# A nanobody against a DUF3572 family protein

A glutamate on a helix marked the site studied here, offering its acidic side chain to hydrogen-bond donors beside a patch of nonpolar residues. The target was a DUF3572 family protein from Paracoccaceae, possibly a single domain of it, and the binder was a nanobody. All structures and outcomes below were predicted by computation, not measured.

Target sequence: MKNPGKPPVYGREAAETLGAQALEWLAGDPERLTGFLGASGLSPRELMTRASDPAILGAILDHLMTSDDLVMAFCDAMGLSYLAPQAARAVLPGGETWHWT

Starting nanobody: QVQLQESGGGLVQAGGSLRLSCTYSGQLAMFYPMGWFRQAPGKERETVATITAVLGTTQYADAVKGRFTISRDNAKDTVYLEMNSLKPEDTAVYYCASWLYDSSGRERYNWGQGTQVTVSS

Modelled complex:
């Protein structure tokens, strides 16, 4: 595990950008993207239509964080602290009130 | 499998403009990065412009910056290349492509058939 250091600070726009980057990263591997589609119940078109929705972007980050291997692979690919997805998730809606499976 | 079809190529005078279109299909193609590439006679295929699916982040070859604009409309399953201030050096076959990454992180390209752009003096 990388040194956690000081957690990154995310504003709402930066958190939405990280969520969109996570979606693009998942899409680079069809099995990873299909995993999220299956877990969320969204069709590909529904997901793309809603890709700017902060609640969807939050759900994408939640999905990454269901697996240490998945979230670490994303962070390693992006050059991010392993604390970044959690920090970004915290400023997006749906973390405490919405469940996608 | 992603399928790609280019259109809009042709003959144009130097200083002129063309817009290329690339229609893509496939179950998840709307999520894949895409781009335009070109190959002039006797030269290697080179990157012209790329665009990501969700953020729409673009990159351009130095030779085309300020003259070409890549854009993407996922509602129409189409990627565009707006080509302005064309020069004879832009003469090439232009290819649309999308790509995925294999388990080693290497790009796996899907190519269109290509469309000829010829810029006359």
């Amino acid at each position: 595990m990388k040194n956690p250091g000081k957690p990154p600070v995310y504003g709402r726009e930066a958190a939405e950008t990280l969520g969109a980057q996570a979606l693009e990263w998942l899409a680079g591997d069809p099995e990873r993207l299909t995993g999220f589609l299956g877990a969320s119940g969204l069709s590909p078109r529904e997901l793309m239509t809603r890709a700017s929705d902060p609640a969807i972007l939050g759900a994408i980050l939640d999905h990454l964080m269901t697996s240490d291997d998945l979230v670490m692979a994303f962070c390693d690919a992006m050059g991010l602290s392993y604390l970044a997805p959690q920090a970004a998730r915290a400023v997006l809606p749906g973390g405490e009130t919405w469940h996608w499976t | 499998q992603v399928q790609l079809q280019e259109s809009g190529g042709g003959l144009v005078q130097a200083g002129g403009s063309l817009r290329l279109s690339c229609t893509y299909s496939g179950q998840l193609a709307m999520f894949y990065p895409m781009g335009w590439f070109r190959q002039a006679p006797g030269k290697e295929r080179e990157t012209v412009a790329t665009i990501t699916a969700v953020l729409g982040t673009t990159q351009y070859a130095d030779a085309v910056k300020g003259r070409f604009t890549i854009s993407r409309d996922n509602a129409k399953d189409t990627v565009y290349l707006e080509m302005n201030s064309l020069k004879p050096e832009d003469t090439a076959v232009y290819y649309c492509a999308s790509w995925l990454y294999d388990s080693s992180g290497r790009e796996r390209y899907n190519w269109g058939q290509g469309t000829q752009v010829t810029v006359s003096s």

Residues are numbered sequentially along each chain, not by an antibody scheme. At the start, the nanobody's CDR2 loop hydrogen-bonded to that glutamate, target Glu24. CDR1 covered the nonpolar patch, CDR3 lay against target Gly28 and Pro30, and framework residues Asn74 and Asp77 engaged target Arg45. All mutations were in the nanobody, and each mutant was compared with the baseline, the best design up to that point.

## 1. Gly56Leu, Leu100Tyr, Arg108Tyr

Gly56 in CDR2 grazed target Glu24. In CDR3, Leu100 packed against target Gly28 and Pro30, while Arg108 had no steady contact. The mutations were expected to enhance affinity greatly, and this mutant became the baseline.

Tyr100 rested on target Pro30, now joined by nanobody Tyr32, and nanobody Tyr101 gained a hydrogen bond to the backbone of target Trp25. Leu56 and Tyr108 added no contacts. Aromatic rings pack well against proline, which may have helped, although no mutation was tested alone.

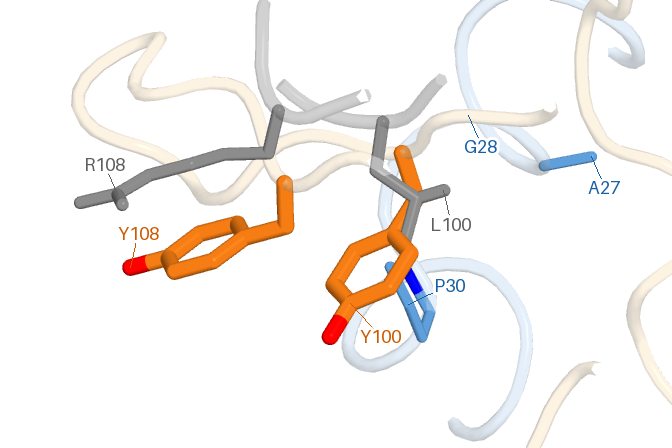
Leu100Tyr and Arg108Tyr are shown with target Ala27, Gly28 and Pro30, with old side chains in gray, new ones in orange and target residues in blue. Dashes in these pictures mark polar contacts in a single prediction; only those that persist from model to model count as bonds in the text.

## 2. Met30Trp, Ala53Asp, Ser103His

Met30 in CDR1 lay against target Pro44, Arg45 and Met48. Ala53 in CDR2 brushed target Glu24 and Met48, and the backbone of Ser103 in CDR3 bonded to target Asp29. A large reduction in affinity was expected, so the baseline stood.

Trp30 kept the methionine's partners and His103 hydrogen-bonded to target Asp29, but Asp53 put a negative charge beside target Glu24. That repulsion probably contributed, as did the loss of the framework's hydrogen bond and salt bridge to target Arg45.

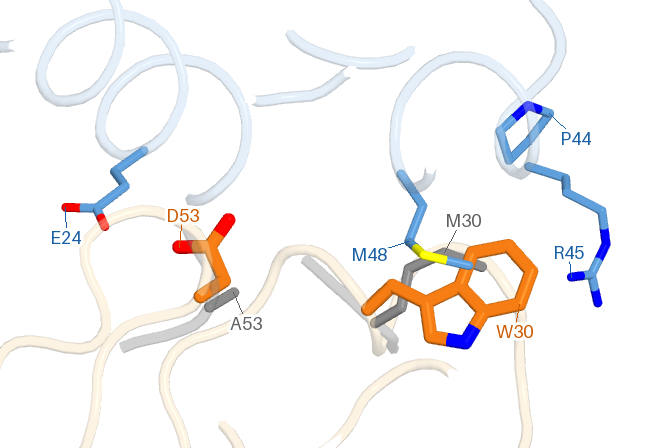
Met30Trp and Ala53Asp are shown with target Glu24, Pro44, Arg45 and Met48.

## 3. Phe31Ile, Tyr100Phe, Asp102Trp

Phe31 in CDR1 sat among target Ala27, Leu33, Pro44, Leu47 and Met48. Tyr100 lay on target Pro30, and Asp102 in CDR3 skimmed target Asp29. The mutant was expected to reduce affinity sharply and was dropped.

No reliable pose emerged, leaving no contacts to interpret. A short, branched isoleucine may have filled the nonpolar pocket less well than a phenyl ring.

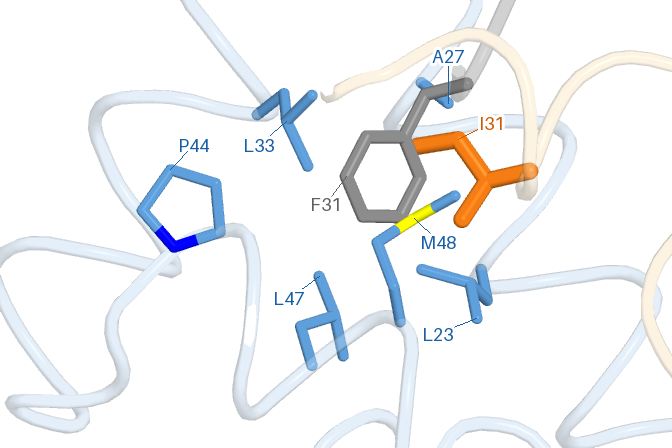
Phe31Ile is shown with target Leu23, Ala27, Leu33, Pro44, Leu47 and Met48.

## 4. Phe31Leu, Leu55His, Leu56Tyr

Besides Phe31 in its pocket, this mutant altered Leu55 in CDR2, which packed against target Ala20, Gln21 and Glu24, and Leu56, which grazed target Glu24. Affinity was expected to fall steeply, and the baseline was kept.

The binder could not be placed with confidence. Plausibly, leucine was too small for the pocket, or the polar histidine suited the helix face poorly.

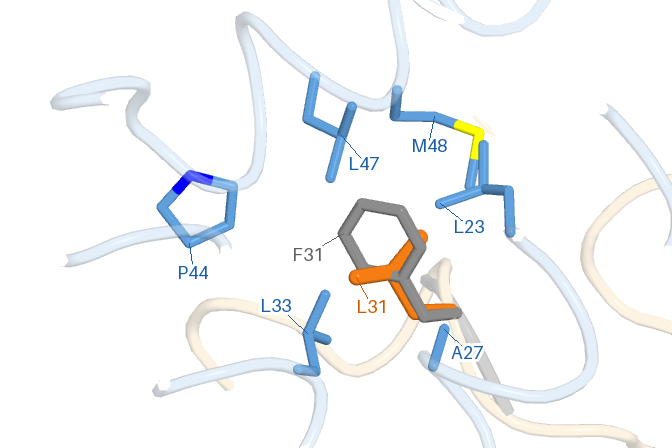
Phe31Leu, laid onto the earlier design's pose, is shown with target Leu23, Ala27, Leu33, Pro44, Leu47 and Met48.

## 5. Tyr32Gln, Ala53Pro, Thr57Ser

Tyr32 in CDR1 touched target Pro30, Ala53 brushed target Glu24 and Met48, and Thr57 in CDR2 had no steady partner. Together the mutations were expected to enhance affinity, and all were carried forward.

Pro53 packed against target Glu24, while Gln32 and Ser57 made no lasting contact. Proline restricts the backbone and may have steadied CDR2 around the glutamate without adding charge. The contacts alone did not explain the gain.

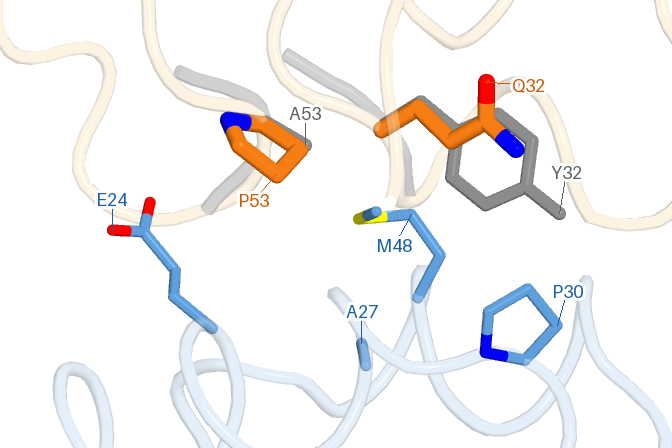
Ala53Pro and Tyr32Gln are shown with target Glu24, Ala27, Pro30 and Met48.

## 6. Tyr100Val, Tyr101Glu, Ser103Tyr

In CDR3, Tyr100 covered target Pro30 and Ser103 bonded to target Asp29. Tyr101 packed against target Gly28 and Asp29 and hydrogen-bonded to the backbones of target Trp25 and Gly28. These changes were expected to reduce affinity and were not kept.

Val100 still reached the proline, but Glu101 retained only the backbone bond to target Gly28, and Tyr103 lost its hold on target Asp29. Losing the ring and hydrogen-bond donor at 101 was a likely cost.

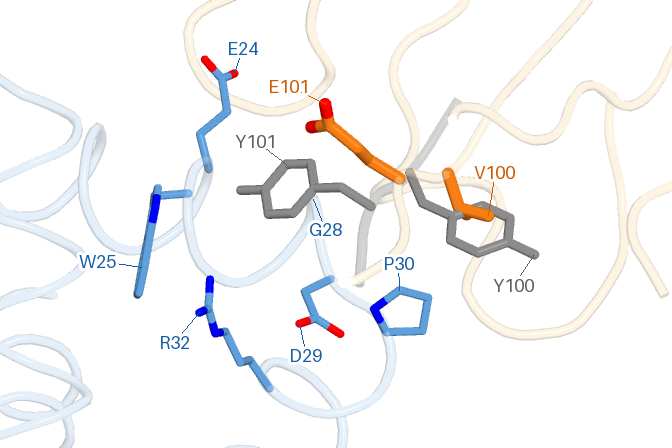
Tyr101Glu and Tyr100Val are shown with target Glu24, Trp25, Gly28, Asp29, Pro30 and Arg32.

## 7. Leu28Phe, Tyr101Trp

Leu28 in CDR1 packed against target Pro30, Leu33 and Pro44, while Tyr101 spanned target Trp25, Gly28 and Asp29. Enhanced affinity was expected, making this mutant the baseline.

Phe28 kept the leucine's partners and also reached target Leu37. Trp101 preserved the tyrosine's hydrogen bonds and added packing against target Trp25, while nanobody Val54 picked up target Ala51. The larger side chains probably buried more nonpolar surface, though their shares could not be separated.

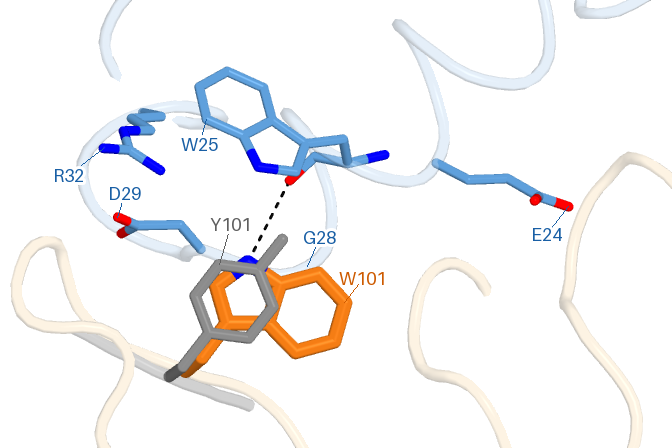
Tyr101Trp is shown with target Glu24, Trp25, Gly28, Asp29 and Arg32.

## 8. Phe28Gly, Phe31Asn

These CDR1 phenylalanines together covered the nonpolar patch, and both touched target Leu33 and Pro44. Replacing them was expected to reduce affinity severely, so both stayed in the baseline.

The prediction settled on no trustworthy pose. Glycine has no side chain and asparagine is small and polar, so much of the hydrophobic packing was presumably gone.

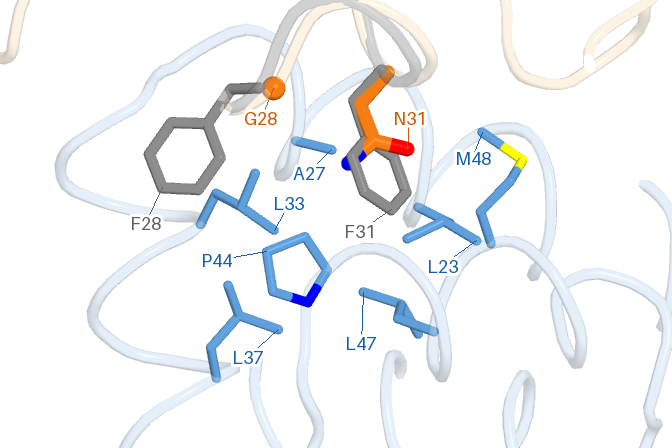
Phe31Asn and Phe28Gly, laid onto the earlier design's pose, are shown with target Leu23, Ala27, Leu33, Leu37, Pro44, Leu47 and Met48.

## 9. Phe28Arg, Leu55Met, Tyr100Asn

Phe28 lay on target Pro30, Leu33, Leu37 and Pro44, Leu55 on target Ala20, Gln21 and Glu24, and Tyr100 on target Pro30. The expected result was much reduced affinity, and the mutant was set aside.

Met55 reproduced the leucine's contacts, but Arg28 and Asn100 only grazed the target, and nanobody Trp101 lost its grip on target Trp25. The likelier cause was the exchange of rings for polar groups around target Pro30.

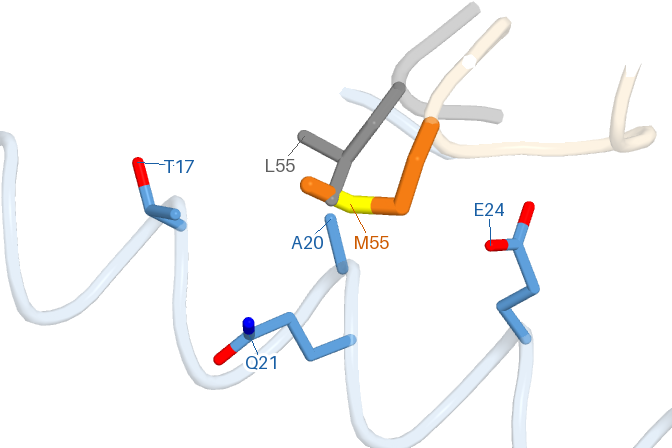
Leu55Met is shown with target Thr17, Ala20, Gln21 and Glu24.

## 10. Phe28Tyr, Val54Pro, Asp102Asn

Phe28 occupied the nonpolar patch and Asp102 skimmed target Asp29. Val54 in CDR2 packed against target Leu23, Glu24 and Ala51, with a backbone hydrogen bond to the glutamate. This combination was expected to reduce affinity greatly, leaving the baseline unchanged.

Tyr28 bonded to target Thr34 but left Pro30, and Asn102 remained peripheral. Pro54 kept the packing, but proline has no backbone NH to donate. Its bond to target Glu24 vanished, along with that of nanobody Thr52, which probably explained much of the loss.

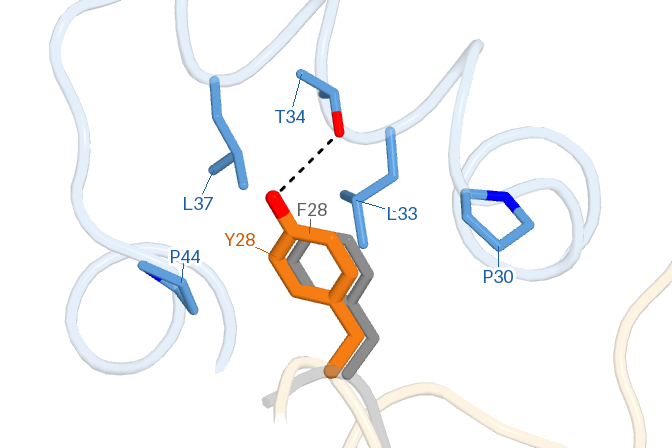
Phe28Tyr is shown with target Pro30, Leu33, Thr34, Leu37 and Pro44.

## 11. Gln27Leu, Asp102Gly, Ser103Ala

Gln27 in CDR1 had no steady contact, Asp102 skimmed target Asp29, and Ser103 bonded to that aspartate through its backbone. Affinity was expected to be reduced, and the mutations were discarded.

Ala103 kept the backbone bond, while Leu27 and Gly102 made only glancing contacts. Elsewhere, nanobody Trp101 lost target Trp25 and nanobody Phe28 lost target Pro44. A more flexible CDR3 may have positioned the tryptophan less well.

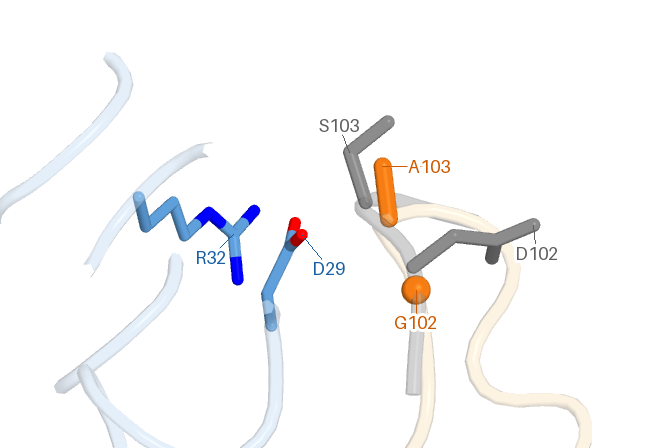
Ser103Ala and Asp102Gly are shown with target Asp29 and Arg32.

## 12. Met30Trp, Phe31Ile, Trp101Val

Met30 lay along target Pro44, Arg45 and Met48, Phe31 filled the adjoining pocket, and Trp101 covered target Trp25, Gly28 and Asp29. The mutant was expected to suffer a large drop in affinity and was not adopted.

Trp30 shifted to target Leu47, Met48 and Ala51, and Ile31 reached only target Leu23 and Ala27. Val101 kept just the backbone bond to target Gly28. Smaller side chains at 31 and 101 apparently could not span the surfaces the rings had covered.

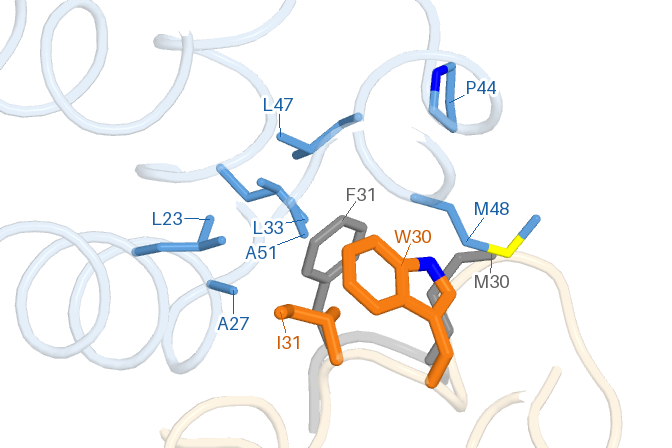
Phe31Ile and Met30Trp are shown with target Leu23, Ala27, Leu33, Pro44, Leu47, Met48 and Ala51.

## 13. Gln27Val, Phe31Met, Tyr100Arg

Gln27 had no lasting partner, Phe31 sat in its pocket, and Tyr100 rested on target Pro30. A reduction in affinity was expected, so the baseline held.

Val27 likewise had no steady contact, and Met31 and Arg100 kept their predecessors' partners. However, nanobody Phe28 lost target Pro30 and nanobody Met30 lost target Pro44. Flexible chains may have reached the same residues as the rings while supporting their neighbors less well.

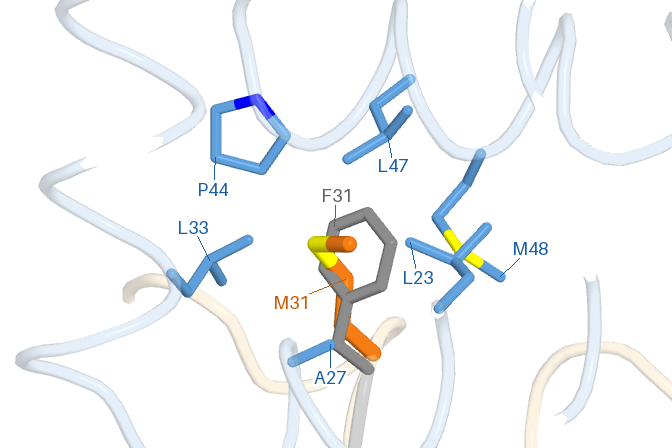
Phe31Met is shown with target Leu23, Ala27, Leu33, Pro44, Leu47 and Met48.

## 14. Met30Leu, Thr52Gly, Tyr100Asp

Met30 packed against target Pro44, Arg45 and Met48, Thr52 in CDR2 hydrogen-bonded to target Glu24, and Tyr100 covered target Pro30. The changes were expected to reduce affinity drastically and were abandoned.

No dependable pose was found. Glycine removed the hydroxyl that had served the glutamate, and aspartate put a charge where a ring had met proline. Either could have contributed.

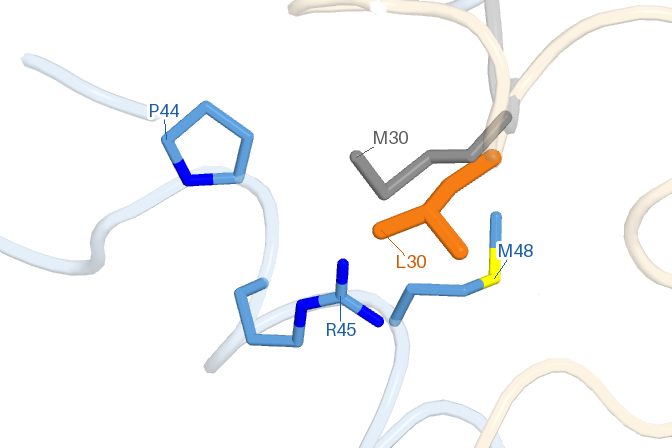
Met30Leu is shown with target Pro44, Arg45 and Met48.

## 15. Thr52Asn, Ser103Gly

Thr52 hydrogen-bonded to target Glu24, and the Ser103 backbone to target Asp29. This pair was expected to reduce affinity, and the baseline remained.

Gly103 preserved its backbone bond, whereas Asn52 only brushed the glutamate, and nanobody Val54 lost target Ala51. Although asparagine can donate hydrogen bonds, its geometry seemed a poorer match than threonine's.

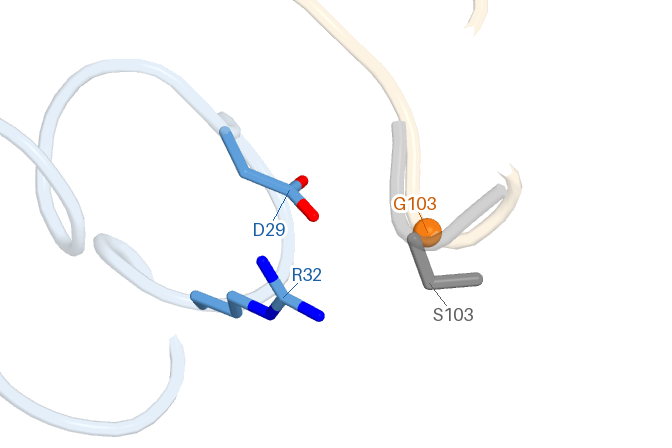
Ser103Gly is shown with target Asp29 and Arg32.

## 16. Pro53Glu, Leu55Arg, Tyr100Asn

Pro53 packed against target Glu24, Leu55 against target Ala20, Gln21 and Glu24, and Tyr100 against target Pro30. Affinity was expected to be far lower, and the mutant was rejected.

Its pose was too uncertain to yield contacts. Like Asp53 earlier, Glu53 would have brought a negative charge toward target Glu24, while Arg55 and Asn100 replaced good packing surfaces with polar groups.

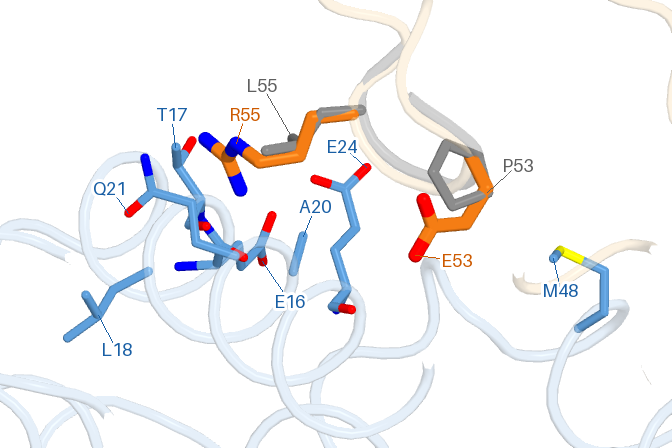
Leu55Arg and Pro53Glu, laid onto the earlier design's pose, are shown with target Glu16, Thr17, Leu18, Ala20, Gln21, Glu24 and Met48.

## What the target wanted from a binder

The best design was mutant 7, which also carried the mutations of mutants 1 and 5. Its interface was predicted with confidence, and its expected affinity was far above that of the starting nanobody.

Final nanobody: QVQLQESGGGLVQAGGSLRLSCTYSGQFAMFQPMGWFRQAPGKERETVATITPVLLSTQYADAVKGRFTISRDNAKDTVYLEMNSLKPEDTAVYYCASWYWDSSGREYYNWGQGTQVTVSS

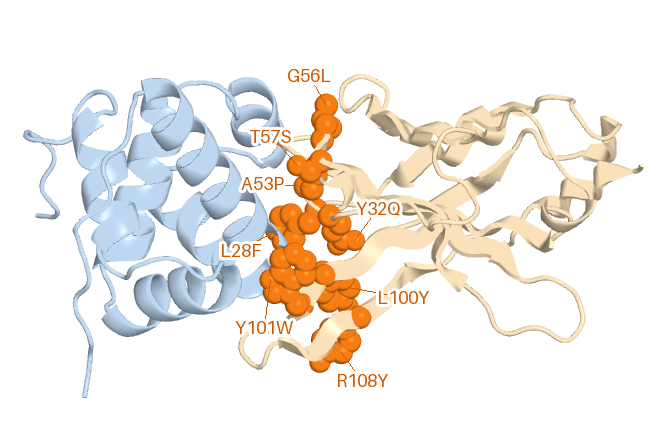
The final complex is shown with the target in pale blue, the binder in pale orange and the side chains that differ from the start as orange spheres.

Because mutations always came in groups, the preference at each position remained an inference. In CDR1, the predictions favored phenylalanines at 28 and 31, with Met30 alongside, covering the nonpolar surface around target Leu33, Pro44 and Met48. In CDR2, they favored Thr52 and the backbone NH groups of Val54 and Leu55 as donors to target Glu24, with an uncharged Pro53 between them. In CDR3, they favored Tyr100 on target Pro30 and Trp101, a large ring with a hydrogen-bond donor, against target Trp25, Gly28 and Asp29. Framework Asn74 and Asp77 completed the interface at target Arg45.

The predictions disfavored designs with an acid at 53, a proline at 54 or no hydroxyl at 52, all beside target Glu24. They also went against designs that traded the rings at 28, 31, 100 and 101 for small, flexible or charged side chains.